# Antibody replacements against a bacterial ribosome-associated protein

The target is a bacterial ribosome-associated protein: MREFKLSTEHIELVKLLKLLRIAQTGGHAKIIVEDGEVIRNGEPEFRKRAKLVKGDVLEIMGETIKIV

The starting antibody Fv, with VH and VL each numbered sequentially, is: VH: QVQLVQSGAEVKKPGASVKVSCKGSGYFDPYSYIHWVRQAPGQRLEWIGEIFLSDGKTKYNQKFKGRVTLTVDISASTAYMELSSLRSEDTAVYYCAREEISPDDITEIWGQGTLVTVSS VL: DVVMTQSPLSLPVTPGEPASISCRSSQSLVDSYGITFLNWYLQKPGQSPQLLIYGVSERASGVPDRFSGSGSGTDFTLKISRVEAEDVGVYYCMQAFEDQYTFGQGTKVEIK

A model of the two together, with the target as the first chain:
Amino acid sequence: MREFKLSTEHIELVKLLKLLRIAQTGGHAKIIVEDGEVIRNGEPEFRKRAKLVKGDVLEIMGETIKIV
Amino acid sequence: QVQLVQSGAEVKKPGASVKVSCKGSGYFDPYSYIHWVRQAPGQRLEWIGEIFLSDGKTKYNQKFKGRVTLTVDISASTAYMELSSLRSEDTAVYYCAREEISPDDITEIWGQGTLVTVSS
Amino acid sequence: DVVMTQSPLSLPVTPGEPASISCRSSQSLVDSYGITFLNWYLQKPGQSPQLLIYGVSERASGVPDRFSGSGSGTDFTLKISRVEAEDVGVYYCMQAFEDQYTFGQGTKVEIK
């Protein structure tokens, strides 16, 4: 399980995907999100600009990422 | 305009350490990476390592076997690279580069380079 | 270790003509997410390197559209559709597979 430390109140999902090098472009990140490949707190997240906060748990392509 | 300004040239003896600073002209976005890259005379670019500014996590080129330490002082907008147990083959220009990531783009900003000369 | 091999190592060009630089990796650069971390850099004479292309084909901000990248797997190409005098310098490919970054040898582009 990877942890991502927030230095702000939230981070947008598309930015997180690029920072973690899961996506290289906004277009690639959009496809990943729109295909339902991001599970946020047990539910598919379809909004690429979803605001992630501390305590969110993401599951992406078999990897778990906890926002801390 | 964002710039990275590195500390001045250094001359060191074998076995010493060097600490190169890399200061940003503005606010360090915590969601960015600082990379360090060197270039020995007539040689290709060589990656040394990276540090993520938000959590201070580092990754290093295995070639350096723990001789390198990357740190950042966020309040001073300054990153540091310390290389210990210097050898003559460590003579190079050392660059810092900041990778900034936005939803739509990736931007890299490079420092001017710092010449480190290791001679007996 | 992933080895990056560029060709040619020296490329004399005439302004206005196209140029092409090849980069080959010793292993596939496609990660478990299907992403290829392959970048191109230009180091102009007396300057620090600058990012031209990331992710095989994405131009960095401010890079003219005469620069394009392509390729997949182990074979990658940087093309300059019309070389200008300001394009001289050394071009490097770089890979970032598995958190170990390596550069090619460089290709020196110069006006002939």
């Amino acid at each position: 399980m990877r942890e991502f430390k927030l230095s702000t109140e939230h981070i947008e999902l598309v930015k997180l995907l690029k920072l973690l090098r899961i996506a290289q472009t906004g277009g690639h990140a959009k496809i990943i999100v729109e295909d339902g490949e991001v599970i946020r707190n047990g539910e598919p997240e379809f909004r690429k600009r979803a605001k992630l906060v501390k305590g969110d748990v993401l599951e992406i392509m078999g990897e778990t990422i906890k926002i801390v | 305009q964002v710039q990275l300004v590195q500390s001045g040239a250094e001359v060191k003896k074998p076995g010493a350490s060097v600490k190169v600073s890399c200061k940003g002209s503005g606010y360090f976005d915590p969601y960015s990476y600082i990379h360090w890259v060197r270039q020995a005379p007539g040689q290709r670019l060589e990656w040394i390592g990276e540090i993520f500014l938000s959590d201070g996590k580092t990754k290093y080129n295995q070639k350096f076997k723990g001789r390198v330490t990357l740190t950042v002082d966020i309040s001073a907008s300054t990153a540091y690279m310390e290389l210990s147990s210097l050898r003559s083959e460590d003579t190079a220009v050392y660059y810092c580069a900041r990778e900034e990531i936005s939803p739509d783009d990736i931007t890299e900003i490079w420092g001017q380079g710092t010449l480190v000369t290791v001679s007996s | 270790d992933v080895v990056m091999t560029q060709s040619p190592l020296s490329l004399p060009v005439t302004p206005g003509e196209p140029a092409s630089i090849s980069c080959r990796s010793s292993q596939s650069l496609v990660d478990s997410y299907g992403i290829t971390f392959l970048n191109w850099y230009l180091q102009k004479p007396g300057q620090s390197p600058q990012l031209l292309i990331y992710g095989v084909s994405e131009r960095a901000s401010g890079v003219p559209d005469r620069f394009s990248g392509s390729g997949s797997g182990t074979d990658f190409t940087l093309k300059i559709s019309r070389v200008e005098a300001e394009d001289v310098g050394v071009y490097y490919c770089m890979q970032a597979f598995e958190d170990q970054y390596t550069f090619g040898q460089g290709t020196k582009v110069e006006i002939k």

Every structure and binding outcome here comes from computation, and none has been measured in an experiment.

## The VH loops and the VL edge

Do VH D105Y and VL T36H reduce the binder's affinity for the target?

Prediction: No, they leave it about as it is. Backbone hydrogen bonds to target Lys18 and Gln24 give way to glancing contacts. VL Asn39 gains a hydrogen bond to target Gln24, which may compensate. The starting design remains the best so far.

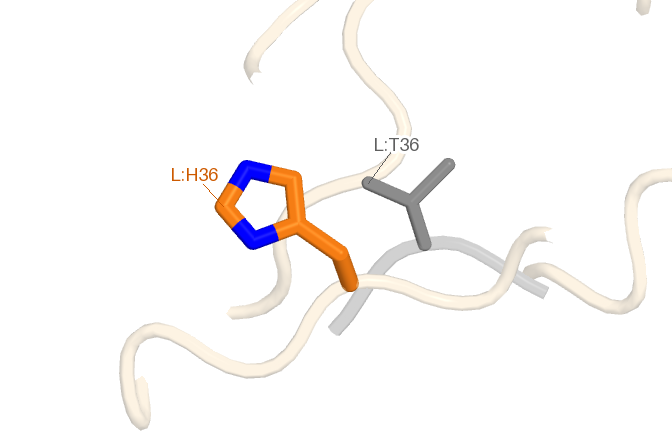
VL T36H, with no target residue near enough to draw; close-ups show old side chains in gray, new ones in orange and target residues in blue. Each close-up shows one of several predicted models, with close polar atoms joined by dashes; the text follows the consensus of the predictions, so the two can differ.

What happens to affinity when VH F52M is introduced?

Prediction: It holds steady. Phenylalanine rests against target Phe4 and Leu19, while methionine keeps only Leu19. VH Ser54 also loses two hydrogen bonds, perhaps offset by new packing between VH Tyr33 and target Leu19. The replacement is not kept.

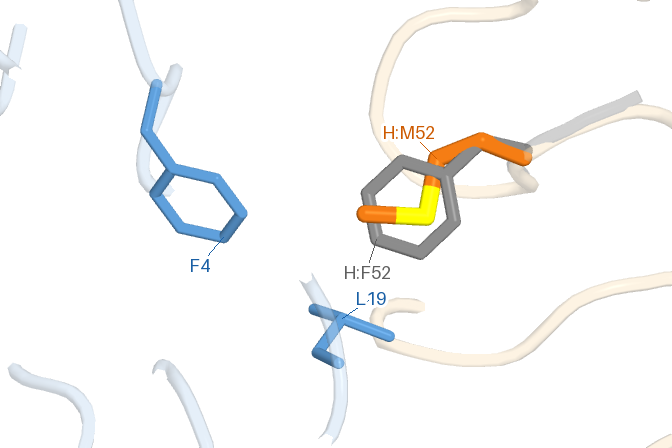
VH F52M beside target Phe4 and Leu19.

How is binding affected by VH H35Y and I101Q?

Prediction: Negatively. VH His35 only grazes target Arg21, whereas VH Ile101 lies against target Lys18 and Leu19. Polar glutamine may suit that patch less well, or tyrosine may crowd its neighbors, but this design cannot be placed reliably on the target, so its contacts are unknown.

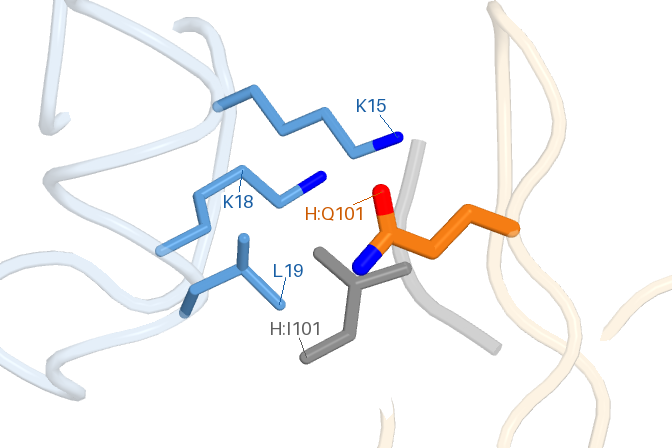
VH I101Q laid onto the earlier pose, with target Lys15, Lys18 and Leu19.

Do VH P30L, VH S54Y and VL E58D reduce affinity?

Prediction: Yes, greatly. Beforehand, VH Pro30 touches target Ser7, VH Ser54 hydrogen-bonds to target Ser7 and the Lys5 backbone, and VL Glu58 meets target Thr25. No dependable pose emerges afterward. Tyrosine may be too large for the serine's place, though any of the three could be responsible.

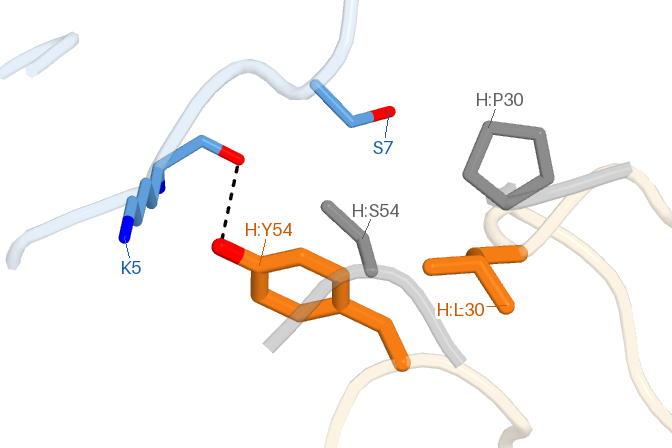
VH S54Y and P30L near target Lys5 and Ser7.

What happens to affinity with VH S54E and VL E58F?

Prediction: It falls. A small hydrogen-bonding residue beside target Lys5 and Ser7 becomes long and charged, and the glutamate against target Thr25 becomes aromatic. Either could be a poor fit, and the new binding geometry is too uncertain to say which.

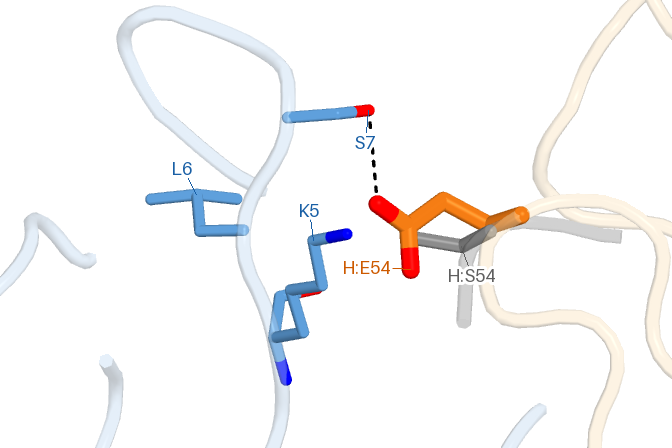
VH S54E with target Lys5, Leu6 and Ser7.

How does VH Y31F affect binding?

Prediction: Negatively. VH Tyr31 nestles among target Phe4, Ser7, Thr8, Ile11, Lys15 and Leu19, hydrogen-bonding to Thr8 and to the backbone of Ser7 and Thr8. Phenylalanine lacks only the hydroxyl, yet gives no trustworthy pose, suggesting that this polar tip anchors the ring.

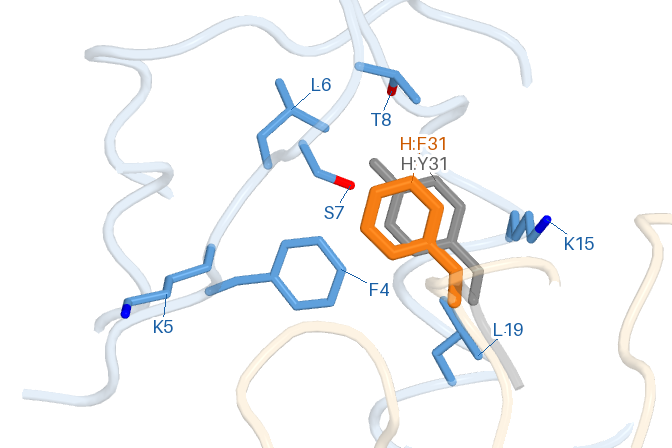
VH Y31F among target Phe4, Ser7, Thr8, Lys15 and Leu19.

## Around target Lys18 and Leu19

Do VH D55E, VH I101Y and VL F37L lower affinity?

Prediction: Yes, they lower it. All three alter packing residues: VH Asp55 against target Lys5, VH Ile101 against target Lys18 and Leu19, and VL Phe37 against target Arg21 and Gln24. The new shapes may fit less closely, but the pose is unresolved and their effects cannot be separated.

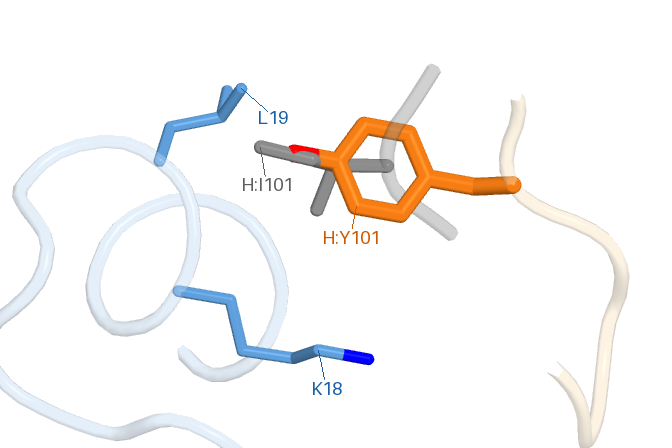
VH I101Y laid onto the earlier pose, beside target Lys18 and Leu19.

What happens to affinity when VH D105I is introduced?

Prediction: It falls. VH Asp105 hydrogen-bonds through its backbone to target Lys18, while isoleucine's contacts cannot be assigned. Tyrosine is tolerated here in the first design, so charge alone seems an unlikely explanation. Isoleucine's branching close to the backbone may strain the loop.

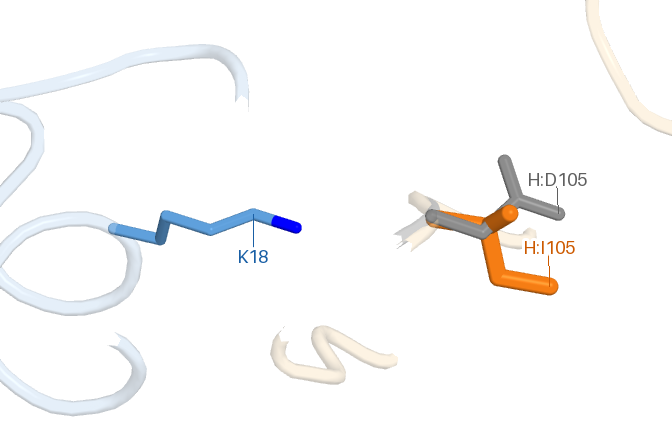
VH D105I near target Lys18.

How is binding affected by VH Y31W and I101D?

Prediction: Very negatively. Tryptophan adds bulk and removes the hydroxyl beside target Ser7 and Thr8, while aspartate puts a charge where isoleucine meets target Lys18 and Leu19. Both are plausible costs, though there is no reliable pose to confirm either.

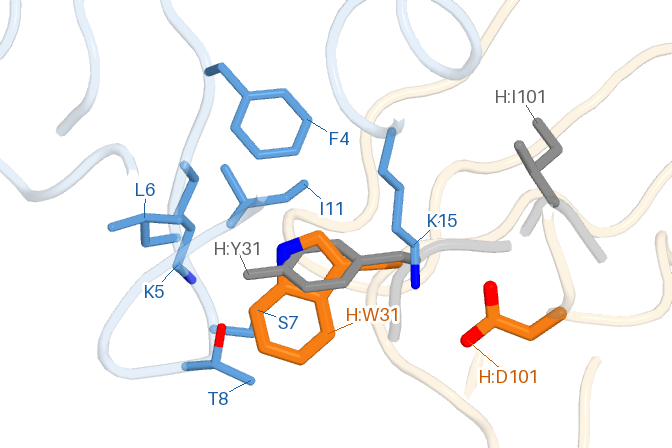
VH Y31W and I101D laid onto the earlier pose, with target residues including Phe4, Ser7, Thr8 and Lys15.

Does VH I101R reduce affinity?

Prediction: No, it raises it. Arginine's long stem preserves the packing against target Lys18 and Leu19, and the residue adds a hydrogen bond to the Lys18 backbone. That appears to outweigh the nearby positive charge of target Arg21 and a lost contact between VH Phe52 and target Leu19. This replaces the start as the best design so far.

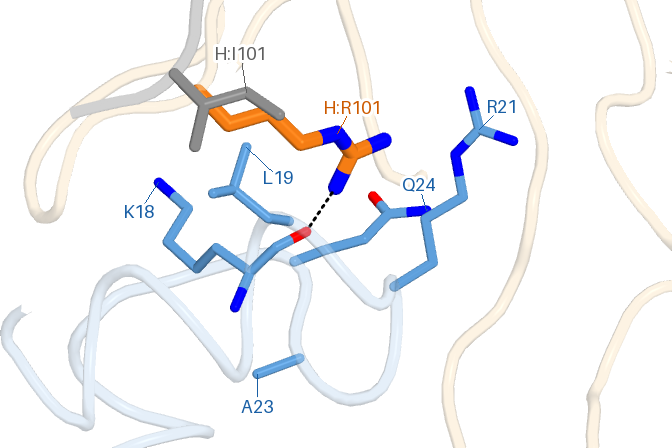
VH I101R with target Lys18, Leu19, Arg21, Ala23 and Gln24.

What happens to affinity when VH S54N, G56R and R101I are introduced together?

Prediction: It rises. VH Asn54 keeps serine's hydrogen bonds and adds packing against target Lys5, while VH Arg56 makes no lasting contact. Restoring VH Ile101 gives up the bond to target Lys18 but removes a like charge near target Arg21.

Elsewhere, VH Phe52 regains target Leu19, VH Asp104 forms a salt bridge with target Arg49, and VL Tyr54 meets target Thr25, although VL Ile35 leaves target Gln24. No single replacement can take the credit, and all three carry forward.

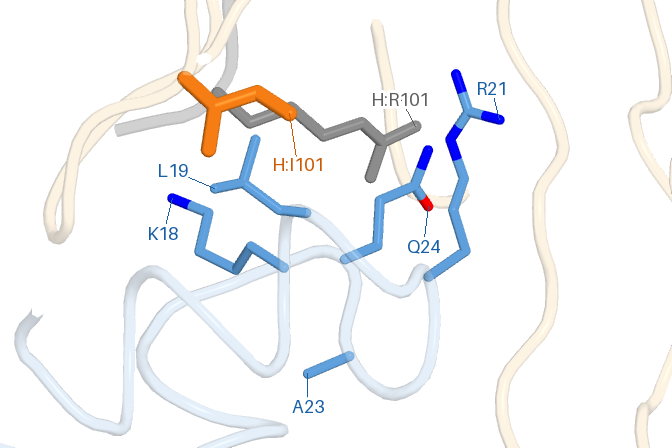
VH R101I with target Lys18, Leu19, Arg21, Ala23 and Gln24.

## Around target Arg21

How is binding affected by VH Y33F and VL S32E?

Prediction: Positively. VH Phe33 trades tyrosine's hydrogen bond to the target Leu19 backbone for packing against that leucine, and still touches target Arg21. Neither residue at VL position 32 holds a target contact. VH Asn54 adds a backbone hydrogen bond to target Lys5, VL Tyr33 bonds to target Glu63, and VL Phe37 reaches target Ala23. Both replacements join the best design so far.

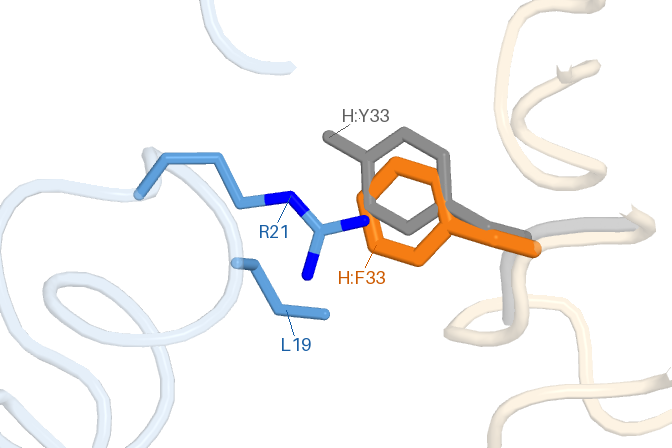
VH Y33F beside target Leu19 and Arg21.

Do VH I101F and VL Y101M reduce affinity?

Prediction: Yes, sharply. VH Phe101 still lies against target Lys18 and Leu19, but VL Met101 only brushes target Arg21, where tyrosine supplies a hydrogen bond. VH Pro103 also loses target Val14. The missing bond is a plausible cause, though the larger ring could also disturb the VH loop.

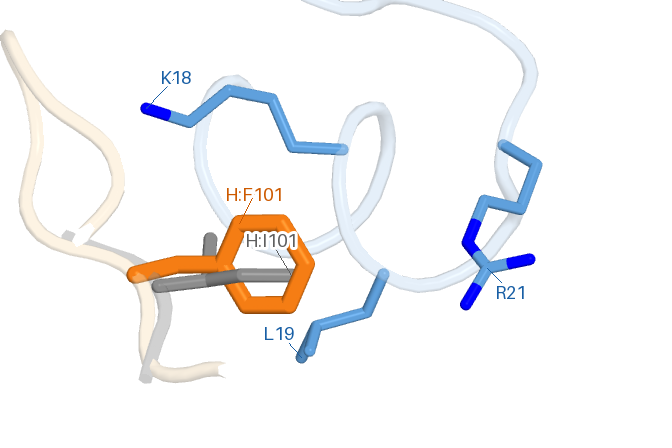
VH I101F with target Lys18, Leu19 and Arg21.

What happens to affinity with VH E99Y, D104Q and D105Q?

Prediction: It falls steeply. Removing three negative charges from CDR-H3 costs the salt bridges from VH Glu99 to target Arg21 and from VH Asp104 to target Arg49. The binder sits differently, with VH Tyr99 against target Gln24, VH Gln104 bonded to target Glu63, and VH Gln105 without a stable partner. The charge pairs probably help orient the antibody.

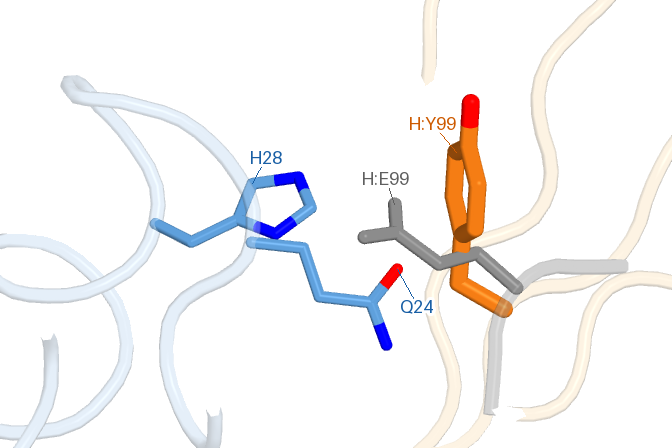
VH E99Y near target Gln24 and His28, with the old binder laid onto the new pose.

How does VH F33Y affect binding?

Prediction: Very negatively. Tyrosine recovers its hydrogen bond to the target Leu19 backbone but loses the packing on that residue. The bond from VL Tyr33 to target Glu63 disappears too, along with one from VH Asn54 to target Lys5 and the contact between VL Phe37 and target Arg21. This lone reversal isolates a preference for phenylalanine, suggesting that accommodating the hydroxyl costs more than its bond returns.

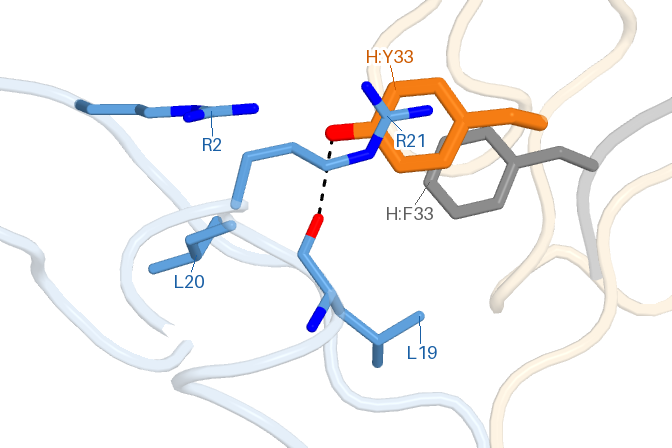
VH F33Y with target Arg2, Leu19, Leu20 and Arg21.

## The VL loops

Do VL Y33F and G55I reduce affinity?

Prediction: Yes, by a wide margin. VL Phe33 keeps the packing against target Ile22 and Met61 but cannot hydrogen-bond to target Glu63. VL Ile55 touches target Gln24 in place of glycine's backbone hydrogen bond, and three aromatic residues elsewhere each lose a contact. Either missing bond could matter.

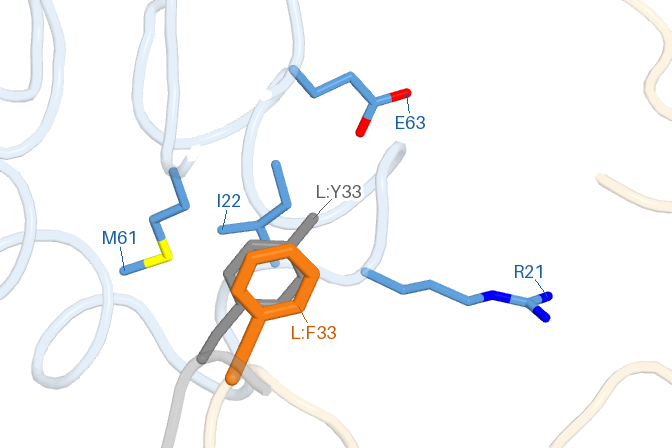
VL Y33F among target Arg21, Ile22, Met61 and Glu63.

## What the target wants from a binder

The best design overall carries VH Y33F, S54N and G56R with VL S32E: VH: QVQLVQSGAEVKKPGASVKVSCKGSGYFDPYSFIHWVRQAPGQRLEWIGEIFLNDRKTKYNQKFKGRVTLTVDISASTAYMELSSLRSEDTAVYYCAREEISPDDITEIWGQGTLVTVSS VL: DVVMTQSPLSLPVTPGEPASISCRSSQSLVDEYGITFLNWYLQKPGQSPQLLIYGVSERASGVPDRFSGSGSGTDFTLKISRVEAEDVGVYYCMQAFEDQYTFGQGTKVEIK

It is predicted to bind far better than the start, with moderate confidence in the modelled interface.

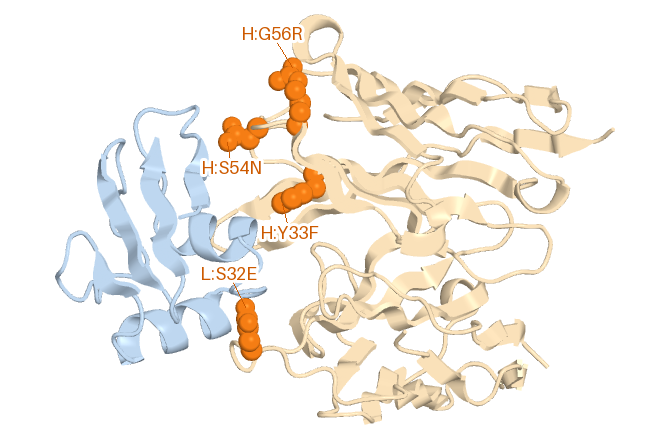
The final complex, with the target pale blue, the binder pale orange and side chains that differ from the start as orange spheres.

The predictions favor choosing each aromatic hydroxyl for its surroundings. VH position 31 prefers tyrosine, which bonds to target Ser7 and Thr8, whereas VH position 33 prefers phenylalanine against target Leu19 and Arg21. VL Tyr33 and Tyr101 also appear worth keeping for their bonds to target Glu63 and Arg21, though that evidence comes from paired replacements.

The favored model meets the target's arginines with acids: VH Glu50 and Glu99 at Arg21, and VH Asp104 at Arg49. VH position 101 suits a side chain with an aliphatic stretch to lay against target Lys18 and Leu19, such as isoleucine or arginine. VH position 54 suits a compact hydrogen-bonding residue such as asparagine, and VL Gly55 offers its backbone to target Gln24.

The predictions disfavor isoleucine at VH position 105, along with designs that strip the acids from CDR-H3, put tyrosine or glutamate at VH position 54, or place an aromatic ring, aspartate or glutamine at VH position 101.